Point mutations in a minibinder against a YCII-related protein

Target, the YCII-related domain-containing protein from Lactococcus allomyrinae: MLRFCFEQDWSGLSAPDSIFERKTMITILLYTIGENVTREQIMSVFPRHKAWVDQFVDEQKIMGIGTFADPLKDGAMGLFPNMELAEEFVARDPFVKEGIVTKVKLKEWAGQFFTSIVR

Starting minibinder, 88 residues: QSFAEEIIESLDEEDIEELMEVYERMQEARQRGDREALEELYSEVFLFILRQASRQGEGDREVVPDPGYRRFIRDFMRAFEEHVERRQ

Structure prediction before any mutation:
């Protein structure tokens, strides 16, 4: 049972046991950069792409965004609250419209984020 | 069978009506030379395609706008037009 924390009134305890959170479905966007796309082409489009990203951030429609370590080879990833918002982002993204991104994947991810970081 | 044909063959009646409205608006925008409206309508078609691809793929939902975004959209709408004509 992964739904809710079990709660018990517990004689002799000052606090209940931990509560399991439900997993949240989010949408993962994966971009592939075109094989012949140069860094110069990316940089020329980047200001318009960034403006689009900033709009989504300001409207609280995007949870995260980043590139893989070698973005020309491995591309980029975005995290969205749902499929509809990810689709809206892709549909008007200058990187797609100007041919920087040549493949788009959308996947639903039932995940959990933890707050403890070892670093 | 092409990606466009797979999407178009799967459309239900409501989807066809929705895409027909976009198609008609594109024809009107093209006739009046309204490039800004036409670019917005390209985005609407792409959004439609993304939504349909998401419905069909239970795992790997991908779209490859090849040979380029605008040509991809035009080719899709041409295939849709042919599909509608065959139903008449």
């Amino acid at each position: 049972m992964l739904r809710f924390c079990f709660e018990q009134d517990w004689s002799g305890l000052s606090a209940p046991d931990s509560i399991f959170e439900r997993k949240t479905m989010i949408t993962i966007l994966l971009y592939t950069i075109g094989e012949n796309v140069t860094r110069e082409q990316i940089m020329s489009v980047f200001p318009r792409h960034k403006a689009w990203v900033d709009q989504f951030v300001d409207e609280q429609k995007i949870m995260g965004i980043g590139t893989f370590a070698d973005p020309l080879k491995d591309g980029a990833m975005g995290l969205f609250p749902n499929m509809e918002l990810a689709e809206e982002f892709v549909a008007r993204d200058p990187f797609v419209k100007e041919g920087i991104v040549t493949k788009v994947k959308l996947k639903e991810w039932a995940g959990q984020f933890f707050t403890s970081i070892v670093r | 069978q092409s990606f466009a044909e797979e999407i178009i063959e799967s459309l239900d009646e409501e989807d066809i009506e929705e895409l027909m409205e976009v198609y008609e608006r594109m024809q009107e925008a093209r006739q009046r030379g309204d490039r800004e409206a036409l670019e917005e309508l390209y985005s609407e078609v792409f959004l439609f395609i993304l939504r349909q691809a998401s419905r069909q793929g239970e795992g790997d939902r991908e779209v490859v706008p090849d040979p380029g975004y605008r040509r991809f959209i035009r080719d899709f709408m041409r295939a849709f037009e042919e599909h509608v004509e065959r139903r008449q």

The site had a helical part, running from target Met83 to Glu98, and an adjoining strand, Thr102 to Glu108. Helix 3 of the binder lay across the helical part, a short binder strand paired with the target strand, and binder helix 4 approached target Lys97. All structures and binding effects described here were computed, not measured. Each design was made from and compared with the best one so far, called the parent.

1. V63Q replaced a valine in the binder strand whose backbone hydrogen-bonded to that of target Val104. The binder carrying it was predicted to bind far worse than the parent. No reliable bound arrangement emerged, so new contacts could not be read. Valine favors strands, and a flexible, polar glutamine may have supported the pairing poorly. Val63 stayed.

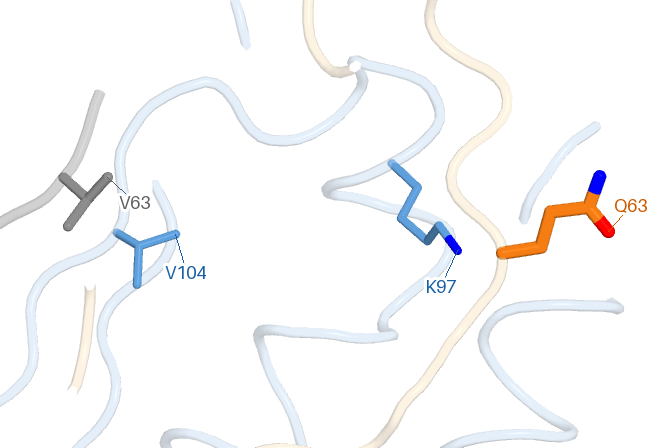
V63Q laid onto the parent's pose, with the old side chain gray, the new one orange, and target Lys97 and Val104 blue. Each close-up shows one of several predicted models, with close polar atoms joined by dashes; a bond that most other predictions lack is treated as absent in the text.

2. L47F enlarged a helix 3 leucine that rested against target Glu87 and Ala91. The prediction classed this mutant as affinity-neutral. Phe47 also reached target Glu88, and binder Gly59 gained a backbone hydrogen bond to target Glu108, while binder Arg51 left target Glu87. The ring apparently fit without net benefit and was not kept.

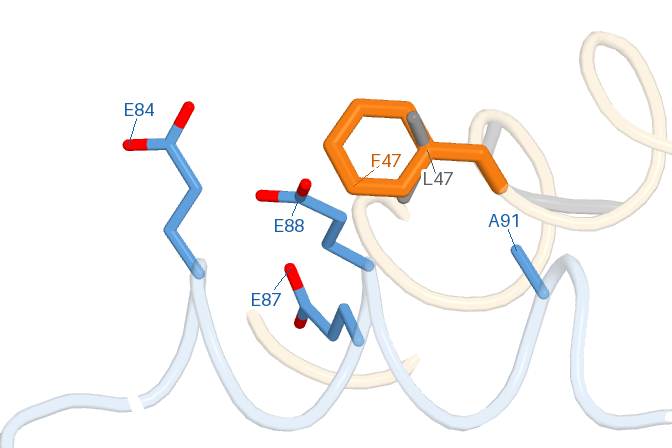
L47F with target Glu84, Glu87, Glu88 and Ala91.

3. E40Y removed a helix 3 glutamate that formed a salt bridge with target Arg92. When it was modeled, the complex was essentially unaffected, and the parent stood. Tyr40 only grazed the arginine, but binder Glu44 took over the salt bridge, which probably covered the loss.

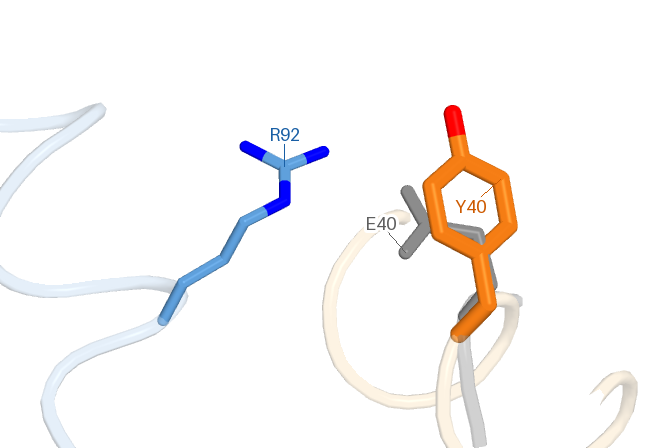
E40Y beside target Arg92.

4. R51D reversed the charge of a helix 3 arginine lying against target Glu87. This design underperformed the parent in predicted binding and was dropped. Asp51 put a negative charge close to that glutamate, making repulsion the likely cause. Binder Leu50 also lost target Ala91, although binder Ser43 gained a hydrogen bond to the alanine's backbone.

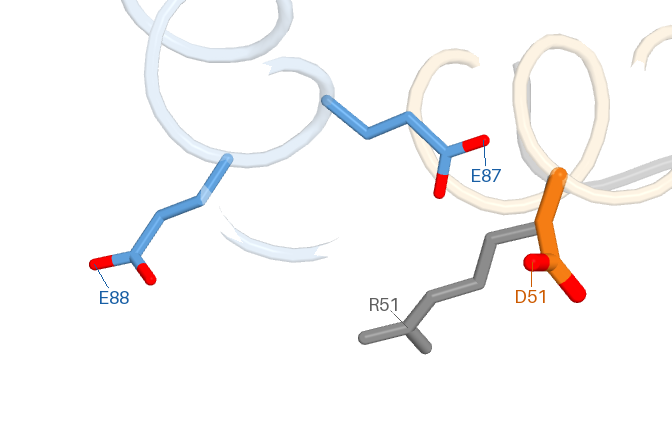
R51D with target Glu87 and Glu88.

5. R70M changed a helix 4 arginine that only brushed target Lys97. Its computed classification was affinity-neutral, and it was set aside. Met70 made no consistent target contact, and the salt bridge from binder Glu39 to target Lys97 disappeared. Neither contact seemed decisive in this parent.

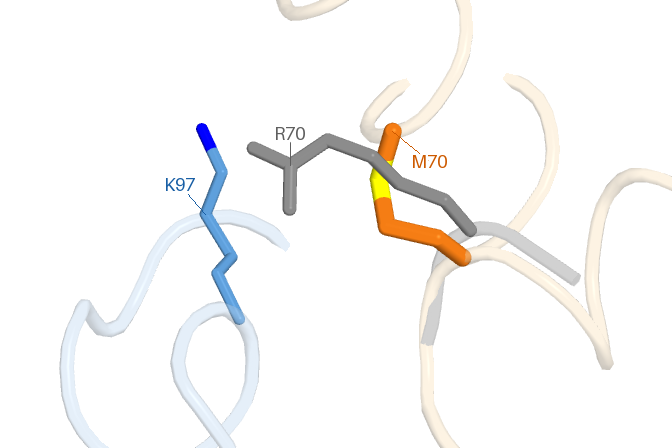
R70M with target Lys97.

6. L50Q put an amide in place of a helix 3 leucine packed against target Glu87, Val90 and Ala91. The modeled complex was severely destabilized. The binder could not be placed with confidence, so the reason remained an inference: target Val90 and Ala91 offered a nonpolar surface, where glutamine would shed water without finding hydrogen-bond partners. Leu50 was retained.

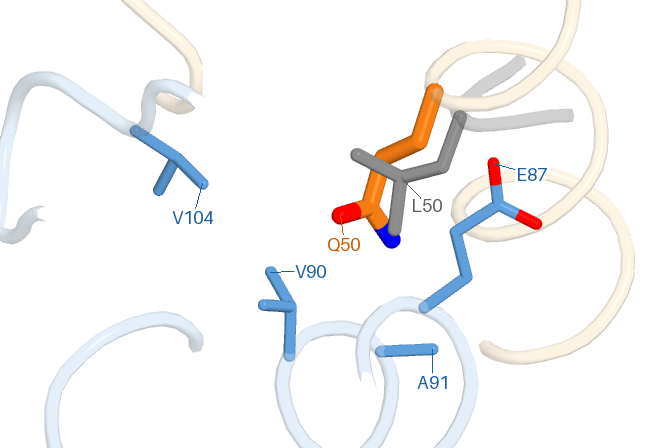
L50Q with target Glu87, Val90, Ala91 and Val104.

7. G59A added a methyl group to a binder loop residue in marginal contact with target Leu106. The design matched the parent in predicted binding and was not adopted. Ala59 touched the leucine just as faintly, so the methyl seemed to have little to pack against. Binder Arg51 and Ser54 lost their packing with target Glu87 and Met83, respectively, at no evident cost.

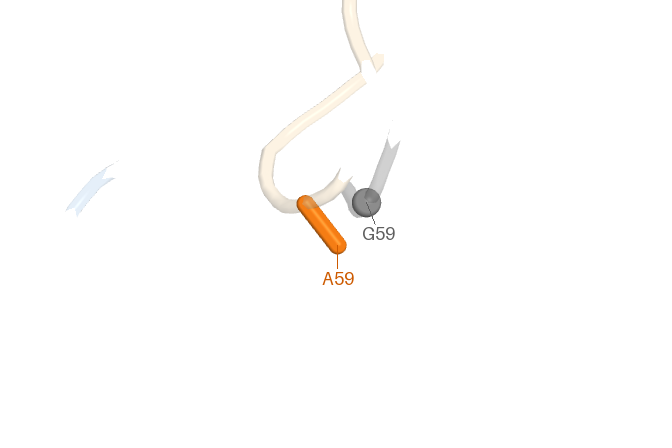
G59A, with no target residue near enough to be drawn.

8. Y69F removed the hydroxyl from a helix 4 tyrosine that leaned on target Lys97. The mutant was predicted to be strongly affinity-enhancing and became the parent. Phe69 kept the lysine contact. Binder Ser43 gained a hydrogen bond to the backbone of target Ala91, and binder Arg70 a salt bridge to target Glu98, while binder Leu50, Arg51 and Ser54 lost some packing. Shedding a hydroxyl that was costly to bury may have let the binder settle differently, though the ring's own contacts did not explain so large a gain.

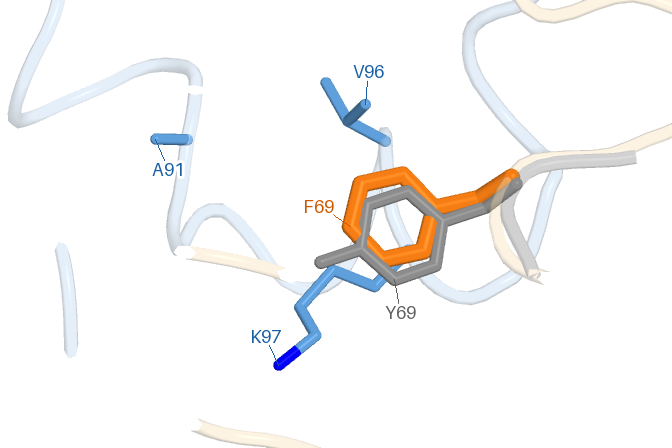
Y69F with target Ala91, Val96 and Lys97.

9. S43A took the hydroxyl from a helix 3 serine that hydrogen-bonded to target Lys97 and the backbone of target Ala91. In the model, the complex was greatly destabilized, and Ser43 stayed. Ala43 rested against target Arg92 but made neither bond. Binder Glu39 also lost its backbone hydrogen bond to target Lys97, and binder Leu47 left target Glu88. The serine probably fixed the position of this stretch of helix.

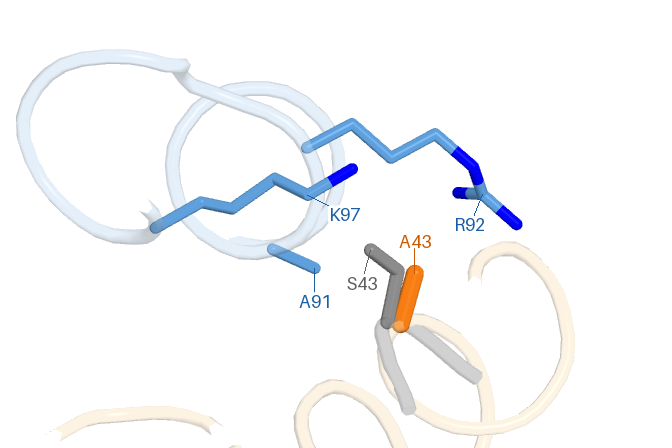
S43A with target Ala91, Arg92 and Lys97.

10. E39D shortened a helix 3 glutamate that held target Lys97 through a salt bridge and a backbone hydrogen bond. Predicted binding was level with the parent, which was kept. Asp39 preserved only the salt bridge, and binder Arg70 lost its bonds to target Lys97 and Glu98. The Arg70 salt bridge therefore seemed unlikely to account by itself for the gain from Y69F.

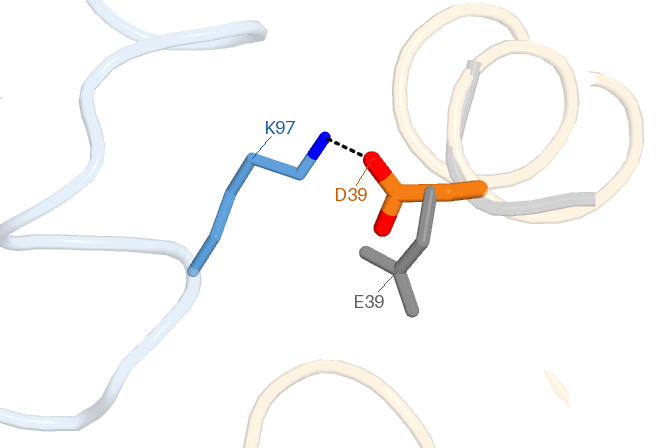
E39D beside target Lys97.

11. R61W placed a large aromatic residue in the binder strand, where arginine had skimmed target Val104, Lys105 and Leu106. The mutant was classed as neutral for predicted affinity and was not carried forward. Trp61 packed against target Met83 and Leu106 and paired with the latter's backbone. Other gains included a backbone bond from binder Gly59 to target Glu108, while binder Glu62 lost packing with target Lys103. The contacts did not explain the lack of improvement.

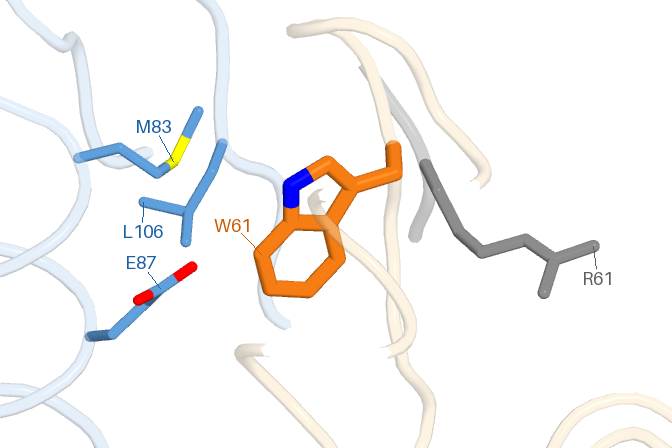
R61W with target Met83, Glu87 and Leu106.

12. E40D shortened the binder glutamate paired with target Arg92. Modeling left the stability of the complex about the same, and the parent remained. Asp40 made the same salt bridge and no other contacts changed, suggesting that the flexible arginine could accommodate either length.

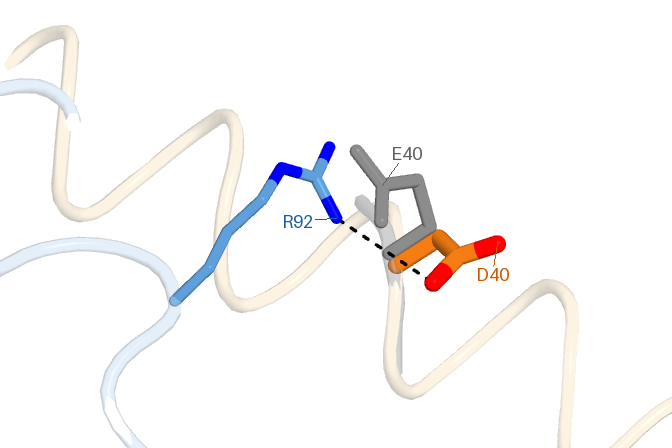
E40D beside target Arg92.

13. E62Q neutralized a binder strand glutamate that packed against target Lys103 and Lys105 and formed salt bridges with both. The design fell short of the parent in predicted binding and was discarded. Gln62 kept only the packing with target Lys105. Since the two side chains are nearly the same size, the lost charge was the likely cause.

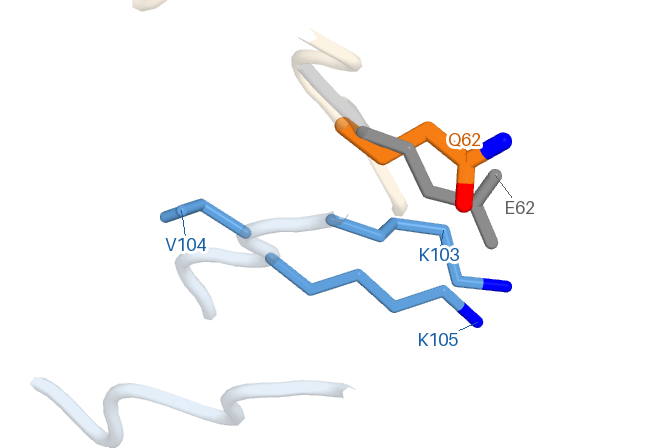
E62Q with target Lys103, Val104 and Lys105.

14. R51F substituted a ring for the binder arginine that, in this parent, lightly touched target Glu87 and Glu88. The prediction classed it as affinity-reducing, so Arg51 stayed. Phe51 made only glancing contact with target Glu87. Together with R51D, this suggested that a positive charge helped near these acids even without a direct salt bridge.

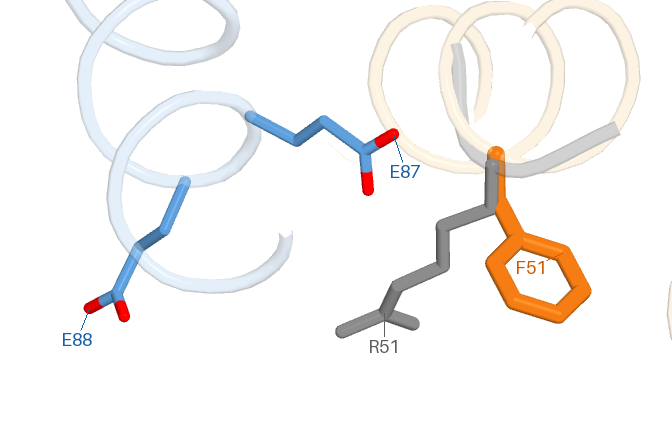
R51F with target Glu87 and Glu88.

15. R51K exchanged the same arginine, at the fringe of target Glu87 and Glu88, for lysine. The modeled complex was about as stable as before, and the parent was unchanged. Lys51 scarcely reached target Glu87, and binder Asp60 gained a salt bridge to target Lys105. Lysine touched no more than phenylalanine had, which supported charge as the useful property here.

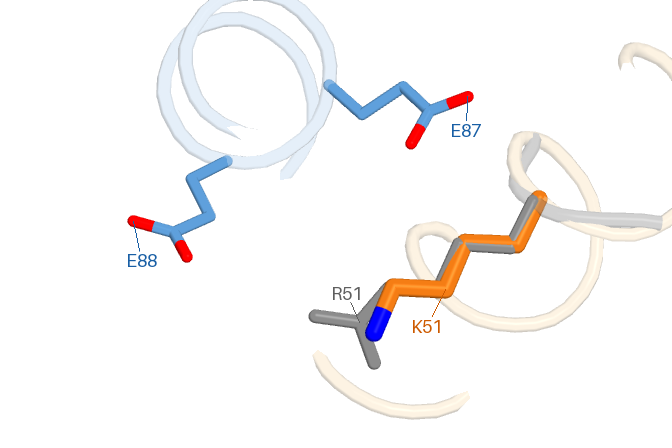
R51K with target Glu87 and Glu88.

16. L47E introduced an acid where the binder leucine lay against target Glu87, Glu88 and Ala91. The binder carrying it outperformed the parent in predicted binding, and L47E was carried forward with Y69F. Glu47 still packed against both glutamates and formed a salt bridge with target Arg92, while binder Ser43 gained packing with target Ala91. That bridge, unavailable to leucine or phenylalanine, probably outweighed any repulsion from the neighboring acids.

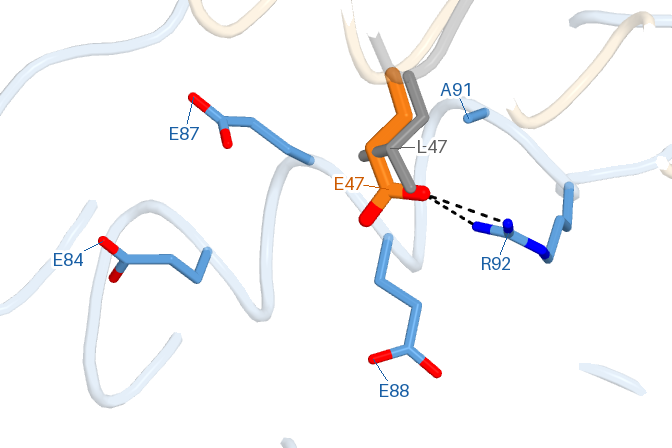
L47E with target Glu84, Glu87, Glu88, Ala91 and Arg92.

17. V64A trimmed a binder loop valine that contacted target Lys103. The mutant was computed to be affinity-neutral and was not kept. Ala64 still met the lysine, and binder Glu62 gained a salt bridge to target Lys105 relative to this parent. The extra bulk of valine appeared dispensable.

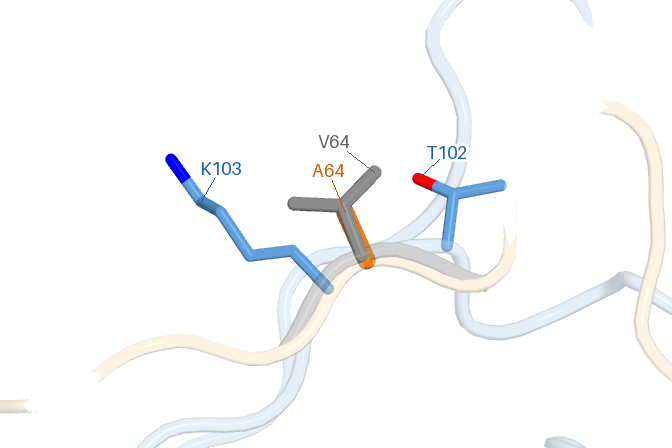
V64A with target Thr102 and Lys103.

18. R61F replaced the binder strand arginine that sat loosely beside target Val104, Lys105 and Leu106. When it was modeled, the complex was stabilized, and the mutation was kept. Phe61 packed against target Met83 and Leu106, and backbone hydrogen bonds joined binder Phe61 and Gly59 to target Leu106 and Glu108, respectively. Binder Glu47 reached target Ala91, while binder Ser43, Phe46 and Glu62 gave up some packing. Tryptophan had made much the same contacts without benefit, so the smaller ring may have fit more easily, or the presence of L47E may have mattered.

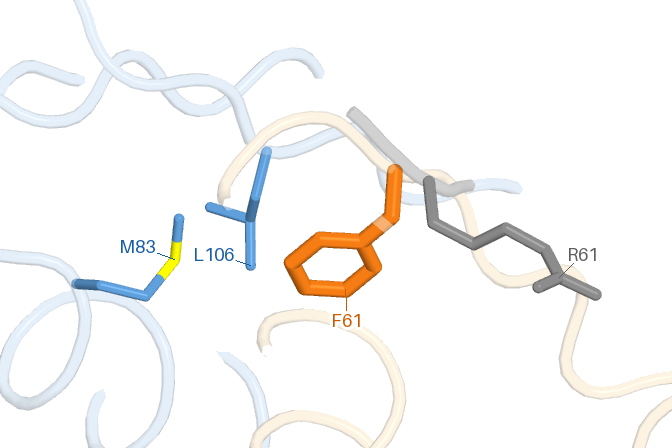
R61F with target Met83 and Leu106.

The best design overall was L47E/R61F/Y69F. It was predicted to bind far better than the starting minibinder, and its interface was modeled with confidence.

Final sequence: QSFAEEIIESLDEEDIEELMEVYERMQEARQRGDREALEELYSEVFEFILRQASRQGEGDFEVVPDPGFRRFIRDFMRAFEEHVERRQ

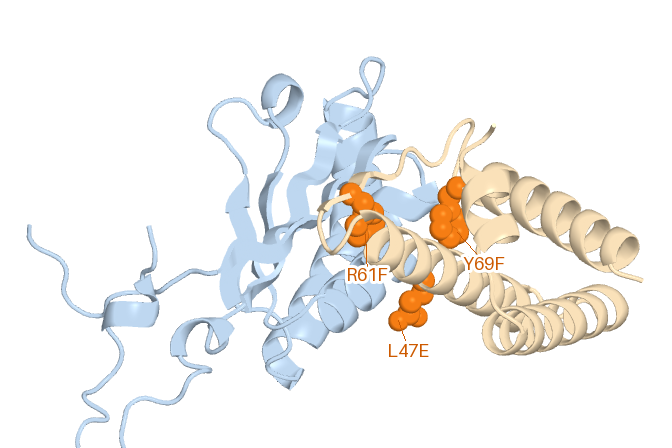
The final complex, with the target pale blue, the binder pale orange and the side chains of L47E/R61F/Y69F as orange spheres.

On the helical part of the target, the predictions favored nonpolar packing surrounded by well-placed polar groups. Binder Phe46, which was never varied, and Leu50 covered the surface around target Val90. Binder position 43 needed the hydrogen bonds of serine to target Ala91 and Lys97, whereas position 69 did much better with a ring lacking a hydroxyl. Glutamate was preferred at binder position 47, within reach of target Arg92, and arginine or lysine at position 51, near target Glu87 and Glu88.

Along the target strand, the predictions favored backbone pairing with Val104, Leu106 and Glu108. The preferred binder side chains were valine at 63, glutamate at 62 near the target lysines, and phenylalanine at 61 against target Met83 and Leu106, at least alongside Glu47. Binder positions 39, 40, 59, 64 and 70 tolerated the replacements tried. The changes to avoid, by these predictions, were glutamine at 50 or 63 and alanine at 43 above all, followed by loss of the positive charge at 51 or the negative charge at 62.